The target is a bacterial protein containing a muconolactone isomerase domain. Its site combines a largely hydrophobic helical surface with neighbouring strands and a short loop bearing a negative charge.

Target sequence: MPKTNGILTILSRKPSVNAEQIMKVMPAEIRATVKLYLEGKIQQWFMQADGGGVIFILNCKEVEEARGIIEGLPFSTESLVDEQYIPIGPLLPLGILLDDKKPE

The binder is an antibody Fv, and the starting design is: VH: EVKLLESGGGLVQPGGSLKLSCAASGFPFGMDWMNWVRQAPGKGLEWIGEIDPASSTINYTPSLKDKFIISRDNAKNTLYLQMIKVRSEDTALYYCVRLYYFLIILVSWGQGTLVTVSA VL: QAVVTQESALTTSPGETVTLTCRSSTGAITNSRRANWVQEKPDHLFTGLIGGRGDRVPGVPARFSGSLIGDKAALTITGAQTEDEAIYFCALRYNELLVFGGGTKLTVL

Predicted starting complex, target first:
């Protein structure tokens, strides 16, 4: 089984949500996500370059834990986003490149 | 009510300097990218440049890069444009423009301040 | 360097649907999310209309919409009103550079 050491979380604005709805909630969303970052729950975060949402790498090992964190955020409680959760981990097969005994 | 009010325009001689201001109110100024745009008489719009909320990224139209300095003071909710060694072609209305970065929208425009460069 | 081209003028009538276009010299606009639309009314009153994702700025009437048509960005006014007589600029983003088109004068007769 691949090792999970983070949850990639993709938040995408629902198609029915307009700019006014996003702008109204954004200050609370920013405050909540900064708080999560300072609590060590967010490893990395990115804005989707097209403005359609945000991407987090969460410091948790289970999708259920990640869901609990994200569903507490204002964008989620206001039903403004769809969430996708992808367990991620190191590319352990790359370790073969560090093995002196298997030069093939 | 969102307001952007430019000031500091006026008559300036070629080779002179001028610093424009844009006073912002009605929104959390420190969260938004701000832009300067100008319109010369009888001409279209020309983007001058942008500055991020933290002043960590400042981008300019390449041909204007050495002519203008964009800065901001978030404690005063104010955007600035320093004009350097002005020329007659810099005569224009100068607009302060708010970009709501997270949605990539030029949401708010000021009324402009007129700069006239004349000998 | 990138050039953004718009129709110089268009004429329509109240109640008609009219479409303004915006073309990039660098190739097809594959994503209307990068085309902002701005309205200029007399005297030099600028109002944002459409954001890069096709979103209307809060308060903009629903008759305004942004899209892609072929290789161009488009602003469509469905059921034009006499107060829509204005100059319309598009702006395209090229990485760290924003470029305005020349503007389209829309006349509503």

The helical surface includes target Ala19, Glu20, Ile22, Met23, Met26, Pro27 and Ile30. The strands supply Arg13 and Met47, and the loop runs through Ala49, Asp50, Gly51 and Gly52. Binder residues are marked heavy or light, and numbering is sequential along each chain.

All structures and binding effects here are computed, and none is measured. Each mutant is compared with the reference, the best design so far, initially the starting design.

What follows from swapping heavy Tyr101 to Met, heavy Val107 to Ile, light Arg33 to Asn and light Asp55 to Tyr? The first three respectively touch target Met47, graze Met23 and meet Asp50, while light Asp55 forms a salt bridge with Arg13 and touches Ala19.

Result: The mutant ranks about level, and the reference stays. Heavy Met101 keeps the Met47 contact and heavy Ile107 rests against Met23. The Arg13 salt bridge and some packing disappear, but the backbone of heavy Phe102 gains a hydrogen bond to Arg13, so gains may offset losses.

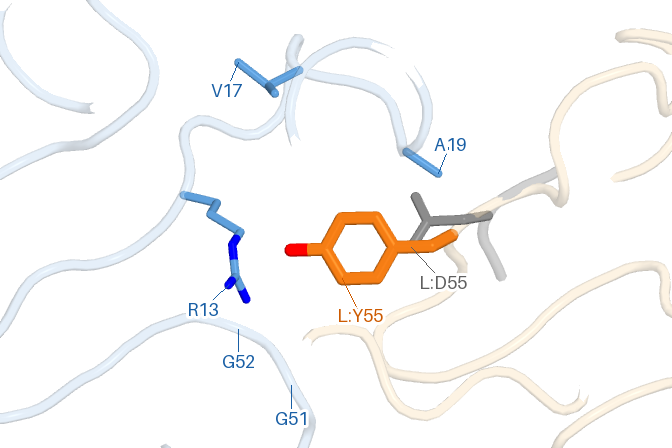
Light Asp55 to Tyr is shown near Arg13 and Ala19, with the old side chain gray, the new one orange and target residues blue. Here and below, any dashes link polar atoms that lie close in one sampled model; the text goes by what most predictions agree on, which may be fewer bonds.

How does light Arg34 to Phe fare alone? The arginine has no consistent target contact.

Result: Predicted binding is essentially unchanged, and the swap is not kept. The ring lies against target Ala49 and Asp50, apparently adding little by itself.

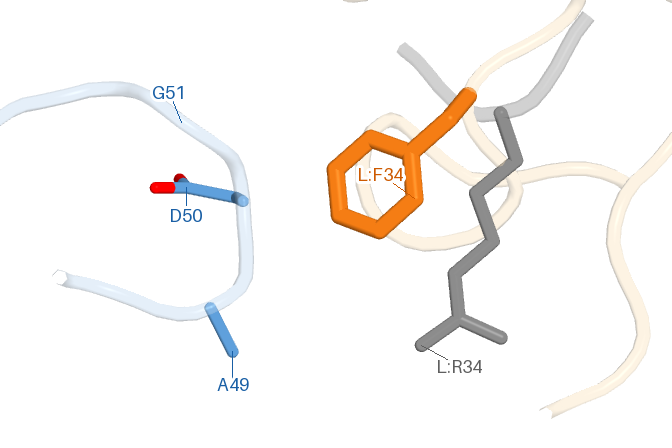
Light Arg34 to Phe appears beside target Ala49, Asp50 and Gly51.

What about heavy Met31 to Ile, heavy Tyr100 to Arg, heavy Leu103 to Trp and light Pro58 to Val? Heavy Met31 touches target Ile30. The others share Met23, with heavy Leu103 also reaching Ala19 and Ile22, and light Pro58 reaching Glu20.

Result: This mutant ranks far lower and cannot be placed reliably on the target. Added charge and bulk may disrupt the hydrophobic fit.

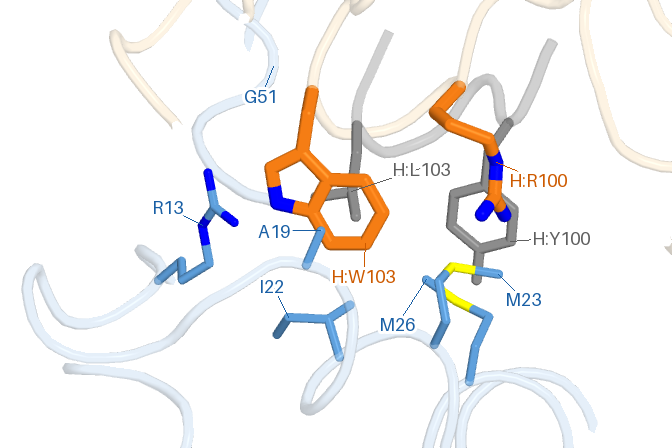
Heavy Leu103 to Trp and Tyr100 to Arg are drawn with target Ala19, Ile22 and Met23.

What happens with heavy Met31 to Phe, heavy Leu103 to Phe, heavy Ile104 to Thr and light Arg53 to Gly? The first two contact the helical surface, and heavy Ile104 touches target Asp50. Light Arg53 lies along the loop, forming a salt bridge with Asp50 and a hydrogen bond to its backbone.

Result: The mutant is predicted to bind far worse, with no dependable pose. Glycine cannot replace the arginine's bonds, which is one plausible cause.

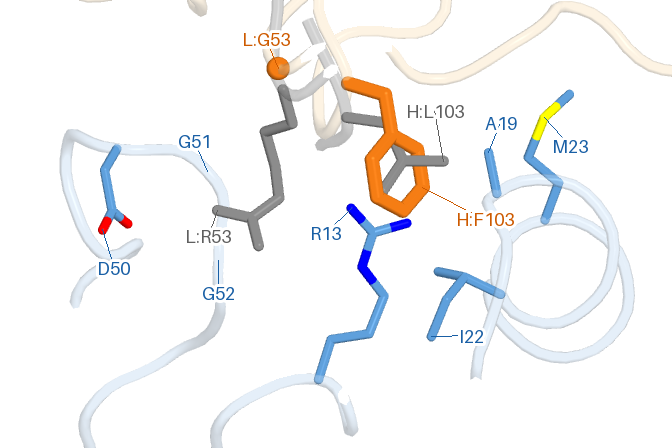
Heavy Leu103 to Phe and light Arg53 to Gly appear with target Ile22, Met23 and Asp50.

How does the complex respond to heavy Leu103 to Met, heavy Ile105 to Thr, light Arg33 to Asn and light Asp55 to Ser? Heavy Leu103 sits on the helical surface and heavy Ile105 grazes Ala19, while the light pair meets Asp50 and Arg13 respectively.

Result: The swaps are predicted to destabilize it greatly, leaving its geometry uncertain. Both light positions tolerate change in the first mutant, so suspicion leans toward the heavy swaps, though the serine could also matter.

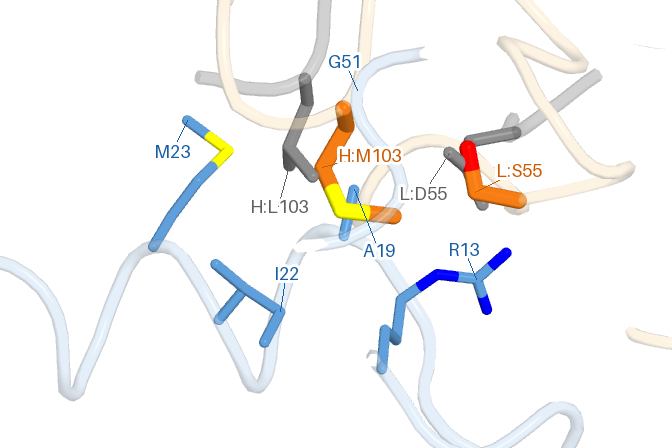
Heavy Leu103 to Met and light Asp55 to Ser are shown with target Arg13, Ala19 and Ile22.

Does heavy Val107 to Leu matter alone? The valine only brushes target Met23.

Result: The ranking hardly moves, and the reference stands. Leucine also makes only glancing contact with Met23.

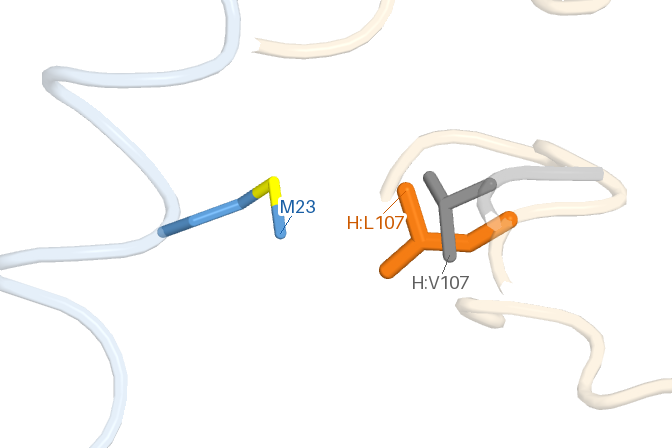
Heavy Val107 to Leu is drawn beside target Met23.

What comes of the heavy swaps Asp32 to Asn, Tyr100 to His, Tyr101 to Phe and Ile105 to Leu? The aspartate has no stable contact, the tyrosines touch target Met23 and Met47 respectively, and the isoleucine skims Ala19.

Result: The mutant is far inferior by the score, and its contacts are unresolved. A smaller, more polar histidine may cover Met23 poorly.

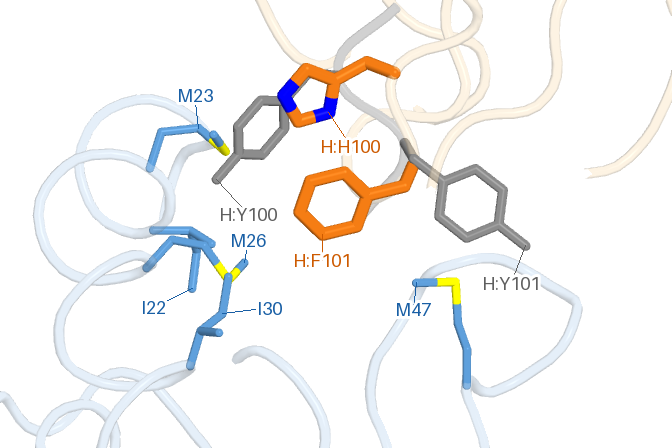
Heavy Tyr100 to His and Tyr101 to Phe appear with target Met23 and Met47.

What if heavy Tyr100 goes to Ser, heavy Tyr101 to Phe, heavy Ile104 to Leu and light Arg33 to Tyr? The original tyrosines meet target Met23 and Met47, and the other two touch Asp50.

Result: Predicted binding is much worse, and no trustworthy pose emerges. Losing the ring against Met23 is a possible cause, though it is not isolated.

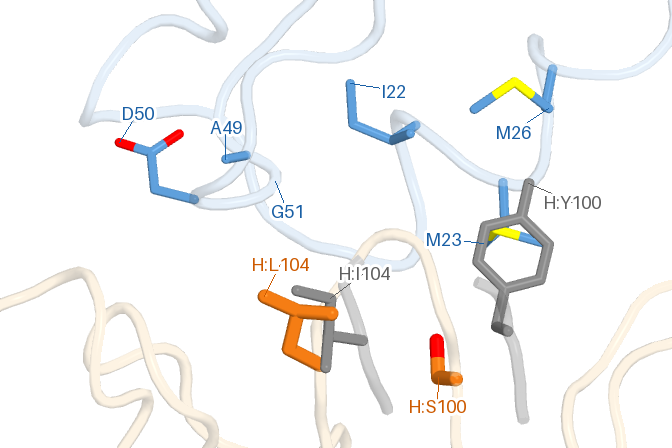
Heavy Ile104 to Leu and Tyr100 to Ser are shown with target Met23 and Asp50.

How do heavy Ile104 to Tyr, light Arg53 to Lys, light Asp55 to Asn and light Pro58 to Ile fare? The first two contact target Asp50, the aspartate pairs with Arg13, and the proline rests on Glu20 and Met23.

Result: The mutant ranks far lower, with its placement uncertain. Lysine keeps the charge but may miss arginine's hydrogen-bond geometry, and losing the proline could also contribute.

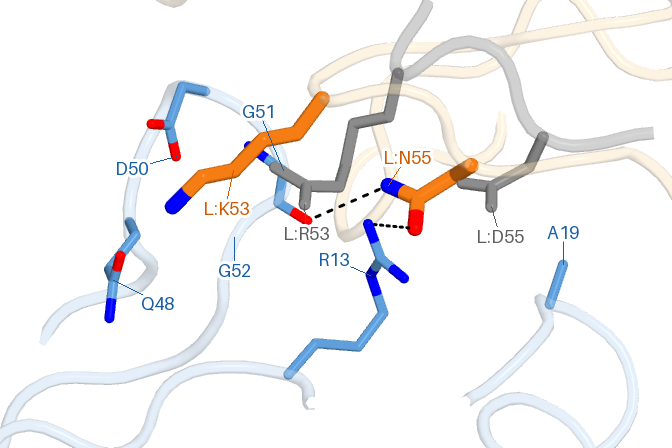
Light Arg53 to Lys and Asp55 to Asn are drawn with target Arg13 and Asp50.

What does light Pro58 to Ala do alone? This CDR-L2 proline lies against target Glu20 and Met23.

Result: This single swap is predicted to destabilize the complex severely, and no reliable pose remains. Proline's ring probably supplies both packing and backbone restraint. Its loss might also account for the earlier mutants carrying valine or isoleucine here.

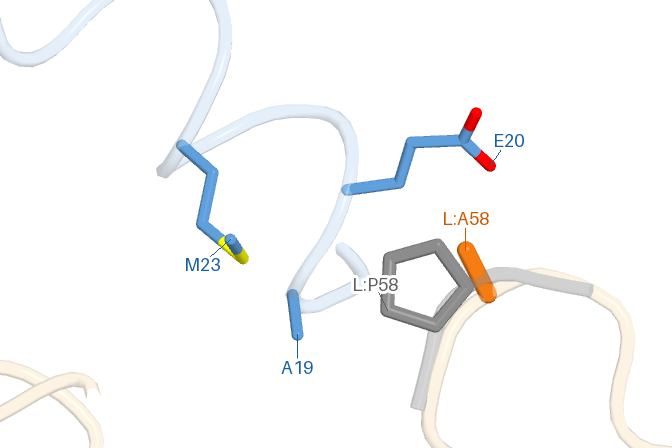
Light Pro58 to Ala appears beside target Ala19, Glu20 and Met23.

What follows from the light swaps Arg33 to Lys, Arg53 to His, Asp55 to Arg and Arg56 to Asp? The first two contact target Asp50, the third pairs with Arg13, and the fourth grazes Ala19.

Result: By the score, the mutant is far inferior. Its pose is uncertain, but histidine may lose the Asp50 salt bridge while the new arginine could repel target Arg13.

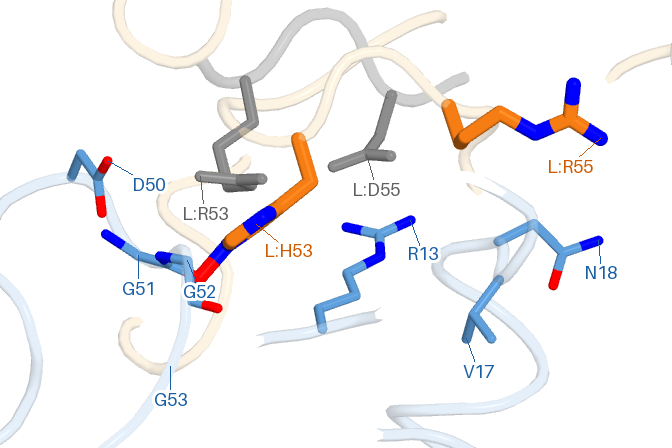
Light Arg53 to His and Asp55 to Arg are shown with target Arg13 and Asp50.

What about heavy Gly30 to Leu, heavy Ile104 to Trp, light Arg34 to Phe and light Glu96 to Asp? Only the isoleucine has a consistent contact, with target Asp50.

Result: The mutant is predicted to bind better and becomes the reference, carrying all four swaps forward. Light Phe34 lies against Asp50 and Gly51, while the other new residues make no lasting contact. Since that phenylalanine alone changes little, the contacts do not fully explain the gain.

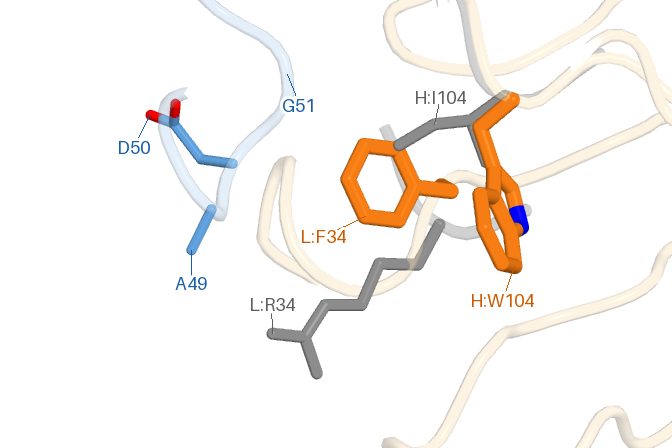
Light Arg34 to Phe and heavy Ile104 to Trp appear with target Ala49, Asp50 and Gly51.

How do heavy Tyr100 to Phe, light Phe34 to Glu, light Arg53 to Tyr and light Asp55 to Asn compare? The heavy tyrosine touches target Met23, the next two engage the Asp50 loop, and the aspartate pairs with Arg13.

Result: The mutant ranks far below the new reference and has no well-defined pose. Adding a negative charge near Asp50 while removing its positive partner is a likely problem.

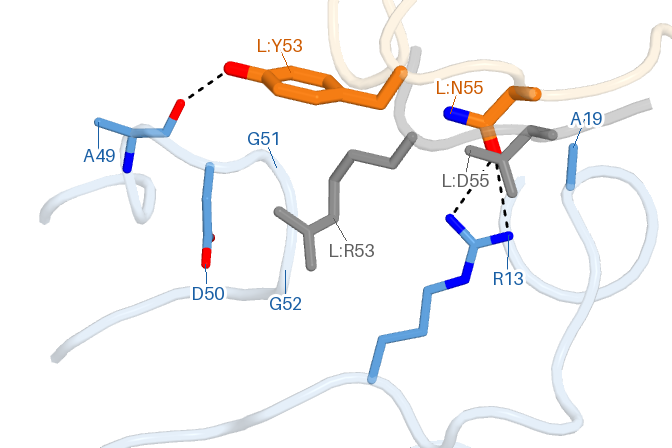
Light Arg53 to Tyr and Asp55 to Asn are drawn with target Arg13 and Asp50.

What happens with heavy Tyr101 to Pro alone? This CDR-H3 tyrosine leans on target Met47.

Result: The swap is predicted to stabilize the complex and joins the reference. Proline only skims Met47, and light Asp55 loses its Ala19 contact, so packing does not explain the gain. Proline may instead hold CDR-H3 in a shape that suits the site.

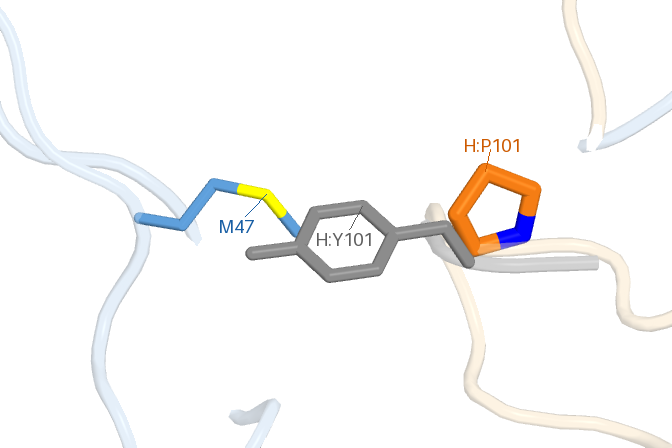
Heavy Tyr101 to Pro is shown beside target Met47.

What if heavy Tyr100 goes to Phe, light Phe34 to Arg, light Asp55 to Glu and light Arg56 to Tyr? In order, these now touch target Met23 and Met26, cover Asp50 and Gly51, pair with Arg13, and brush Ala19.

Result: Much worse binding is predicted, without a dependable pose. Removing a hydroxyl or lengthening an acid may disturb a close fit, but no swap can be singled out.

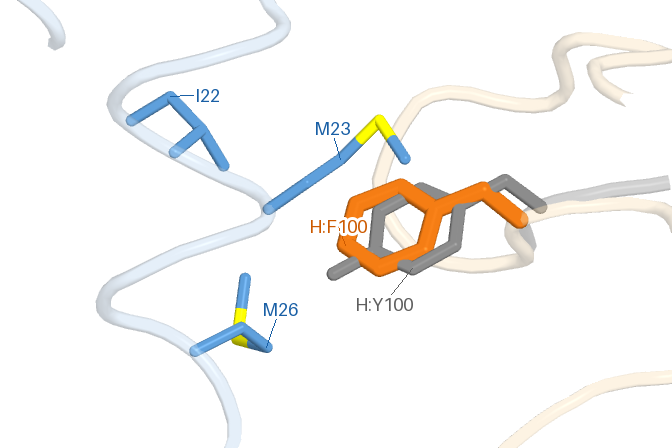
Heavy Tyr100 to Phe appears with target Ile22, Met23 and Met26.

How do the light swaps Ser32 to Asp, Phe34 to Tyr, Asp55 to Glu and Arg56 to Tyr fare? The serine grazes target Ala49 and Asp50, while the others respectively cover the loop, pair with Arg13 and skim Ala19.

Result: This mutant ranks far lower and cannot be positioned with confidence. The new aspartate may repel Asp50, and the two swaps shared with the preceding mutant are also suspects.

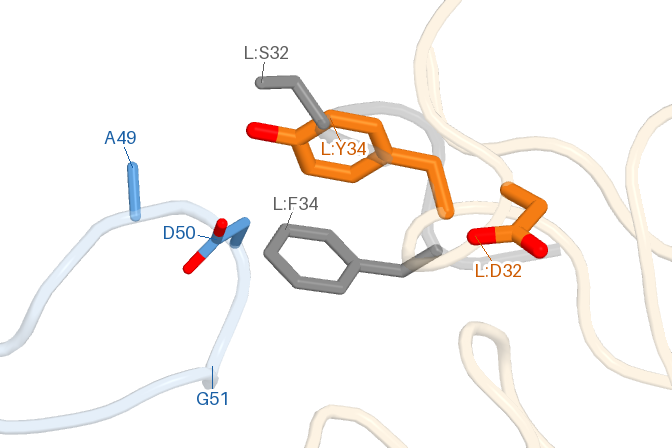
Light Phe34 to Tyr and Ser32 to Asp are drawn with target Ala49, Asp50 and Gly51.

What comes of heavy Phe102 to His, heavy Val107 to Phe, light Ser32 to Thr and light Pro58 to Thr? Heavy Phe102 nestles against target Met26, Ile30 and Met47, and the proline meets Glu20 and Met23. The valine brushes Met23, and the serine brushes the loop.

Result: The mutant is greatly inferior by the score, with its contacts uncertain. Losing the proline could suffice, and histidine probably suits the hydrophobic patch poorly.

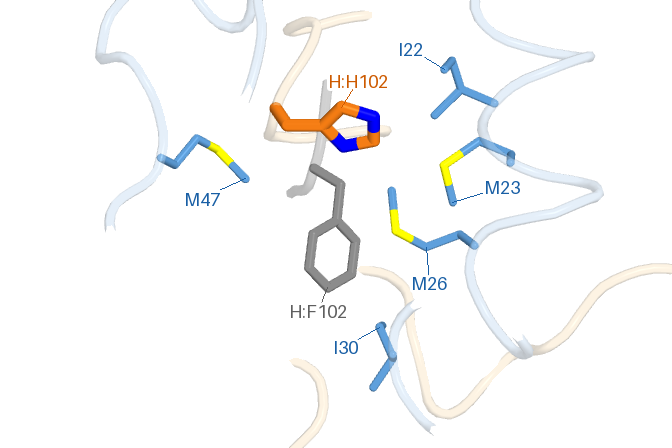
Heavy Phe102 to His is shown with target Met26, Ile30 and Met47.

What follows from heavy Pro28 to Asp, heavy Asp32 to Asn, heavy Val107 to Leu and light Gly54 to Asn? The valine grazes target Met23, and the rest have no consistent contact.

Result: The mutant is superior by the score, and all four swaps are kept. Heavy Leu107 now presses on Met23, heavy Met31 gains Met26 and Pro27, and light Asp55 regains Ala19. Fuller coverage of the helical surface may explain this, although the leucine alone makes little difference in the starting design.

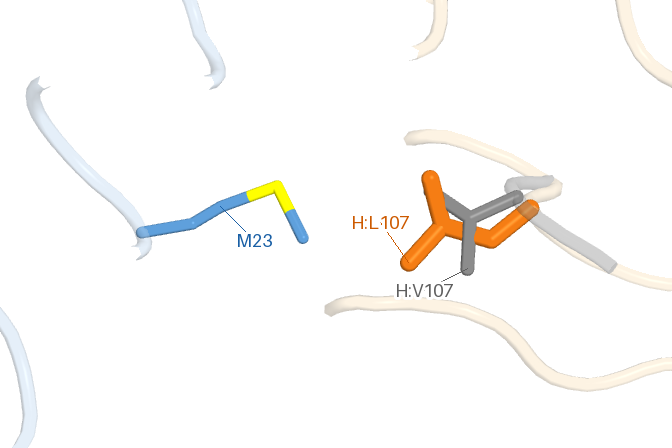
Heavy Val107 to Leu appears next to target Met23.

This mutant is the best overall, ranking far above the start with a confidently modelled interface. Its sequence is: VH: EVKLLESGGGLVQPGGSLKLSCAASGFDFLMNWMNWVRQAPGKGLEWIGEIDPASSTINYTPSLKDKFIISRDNAKNTLYLQMIKVRSEDTALYYCVRLYPFLWILLSWGQGTLVTVSA VL: QAVVTQESALTTSPGETVTLTCRSSTGAITNSRFANWVQEKPDHLFTGLIGGRNDRVPGVPARFSGSLIGDKAALTITGAQTEDEAIYFCALRYNDLLVFGGGTKLTVL

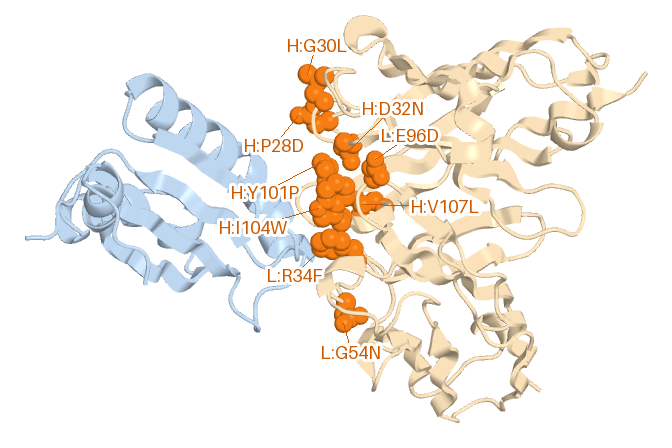
The whole final complex shows the target in pale blue and the binder in pale orange, with side chains that differ from the start as orange spheres.

Against this target, the predictions favor hydrophobic coverage of the helical surface: heavy Met31 on Met26 and Pro27, aromatic heavy Phe102 on Met26 and Ile30, aliphatic heavy Leu103 on Ala19 and Ile22, and heavy Tyr100 and Leu107 on Met23. Beside that patch they favor complementary charges, with light Arg53 bonding to Asp50 and light Asp55 pairing with Arg13, although one mutant tolerates losing the latter pair. Light Phe34 adds a ring against the loop. The clearest single-swap evidence supports proline at light 58 and heavy 101.

The predictions argue against replacing light Pro58. Less certainly, because those swaps come in groups, they also disfavor replacing light Arg53 or heavy Tyr100, Phe102 or Leu103, and placing like charges near target Asp50 or Arg13.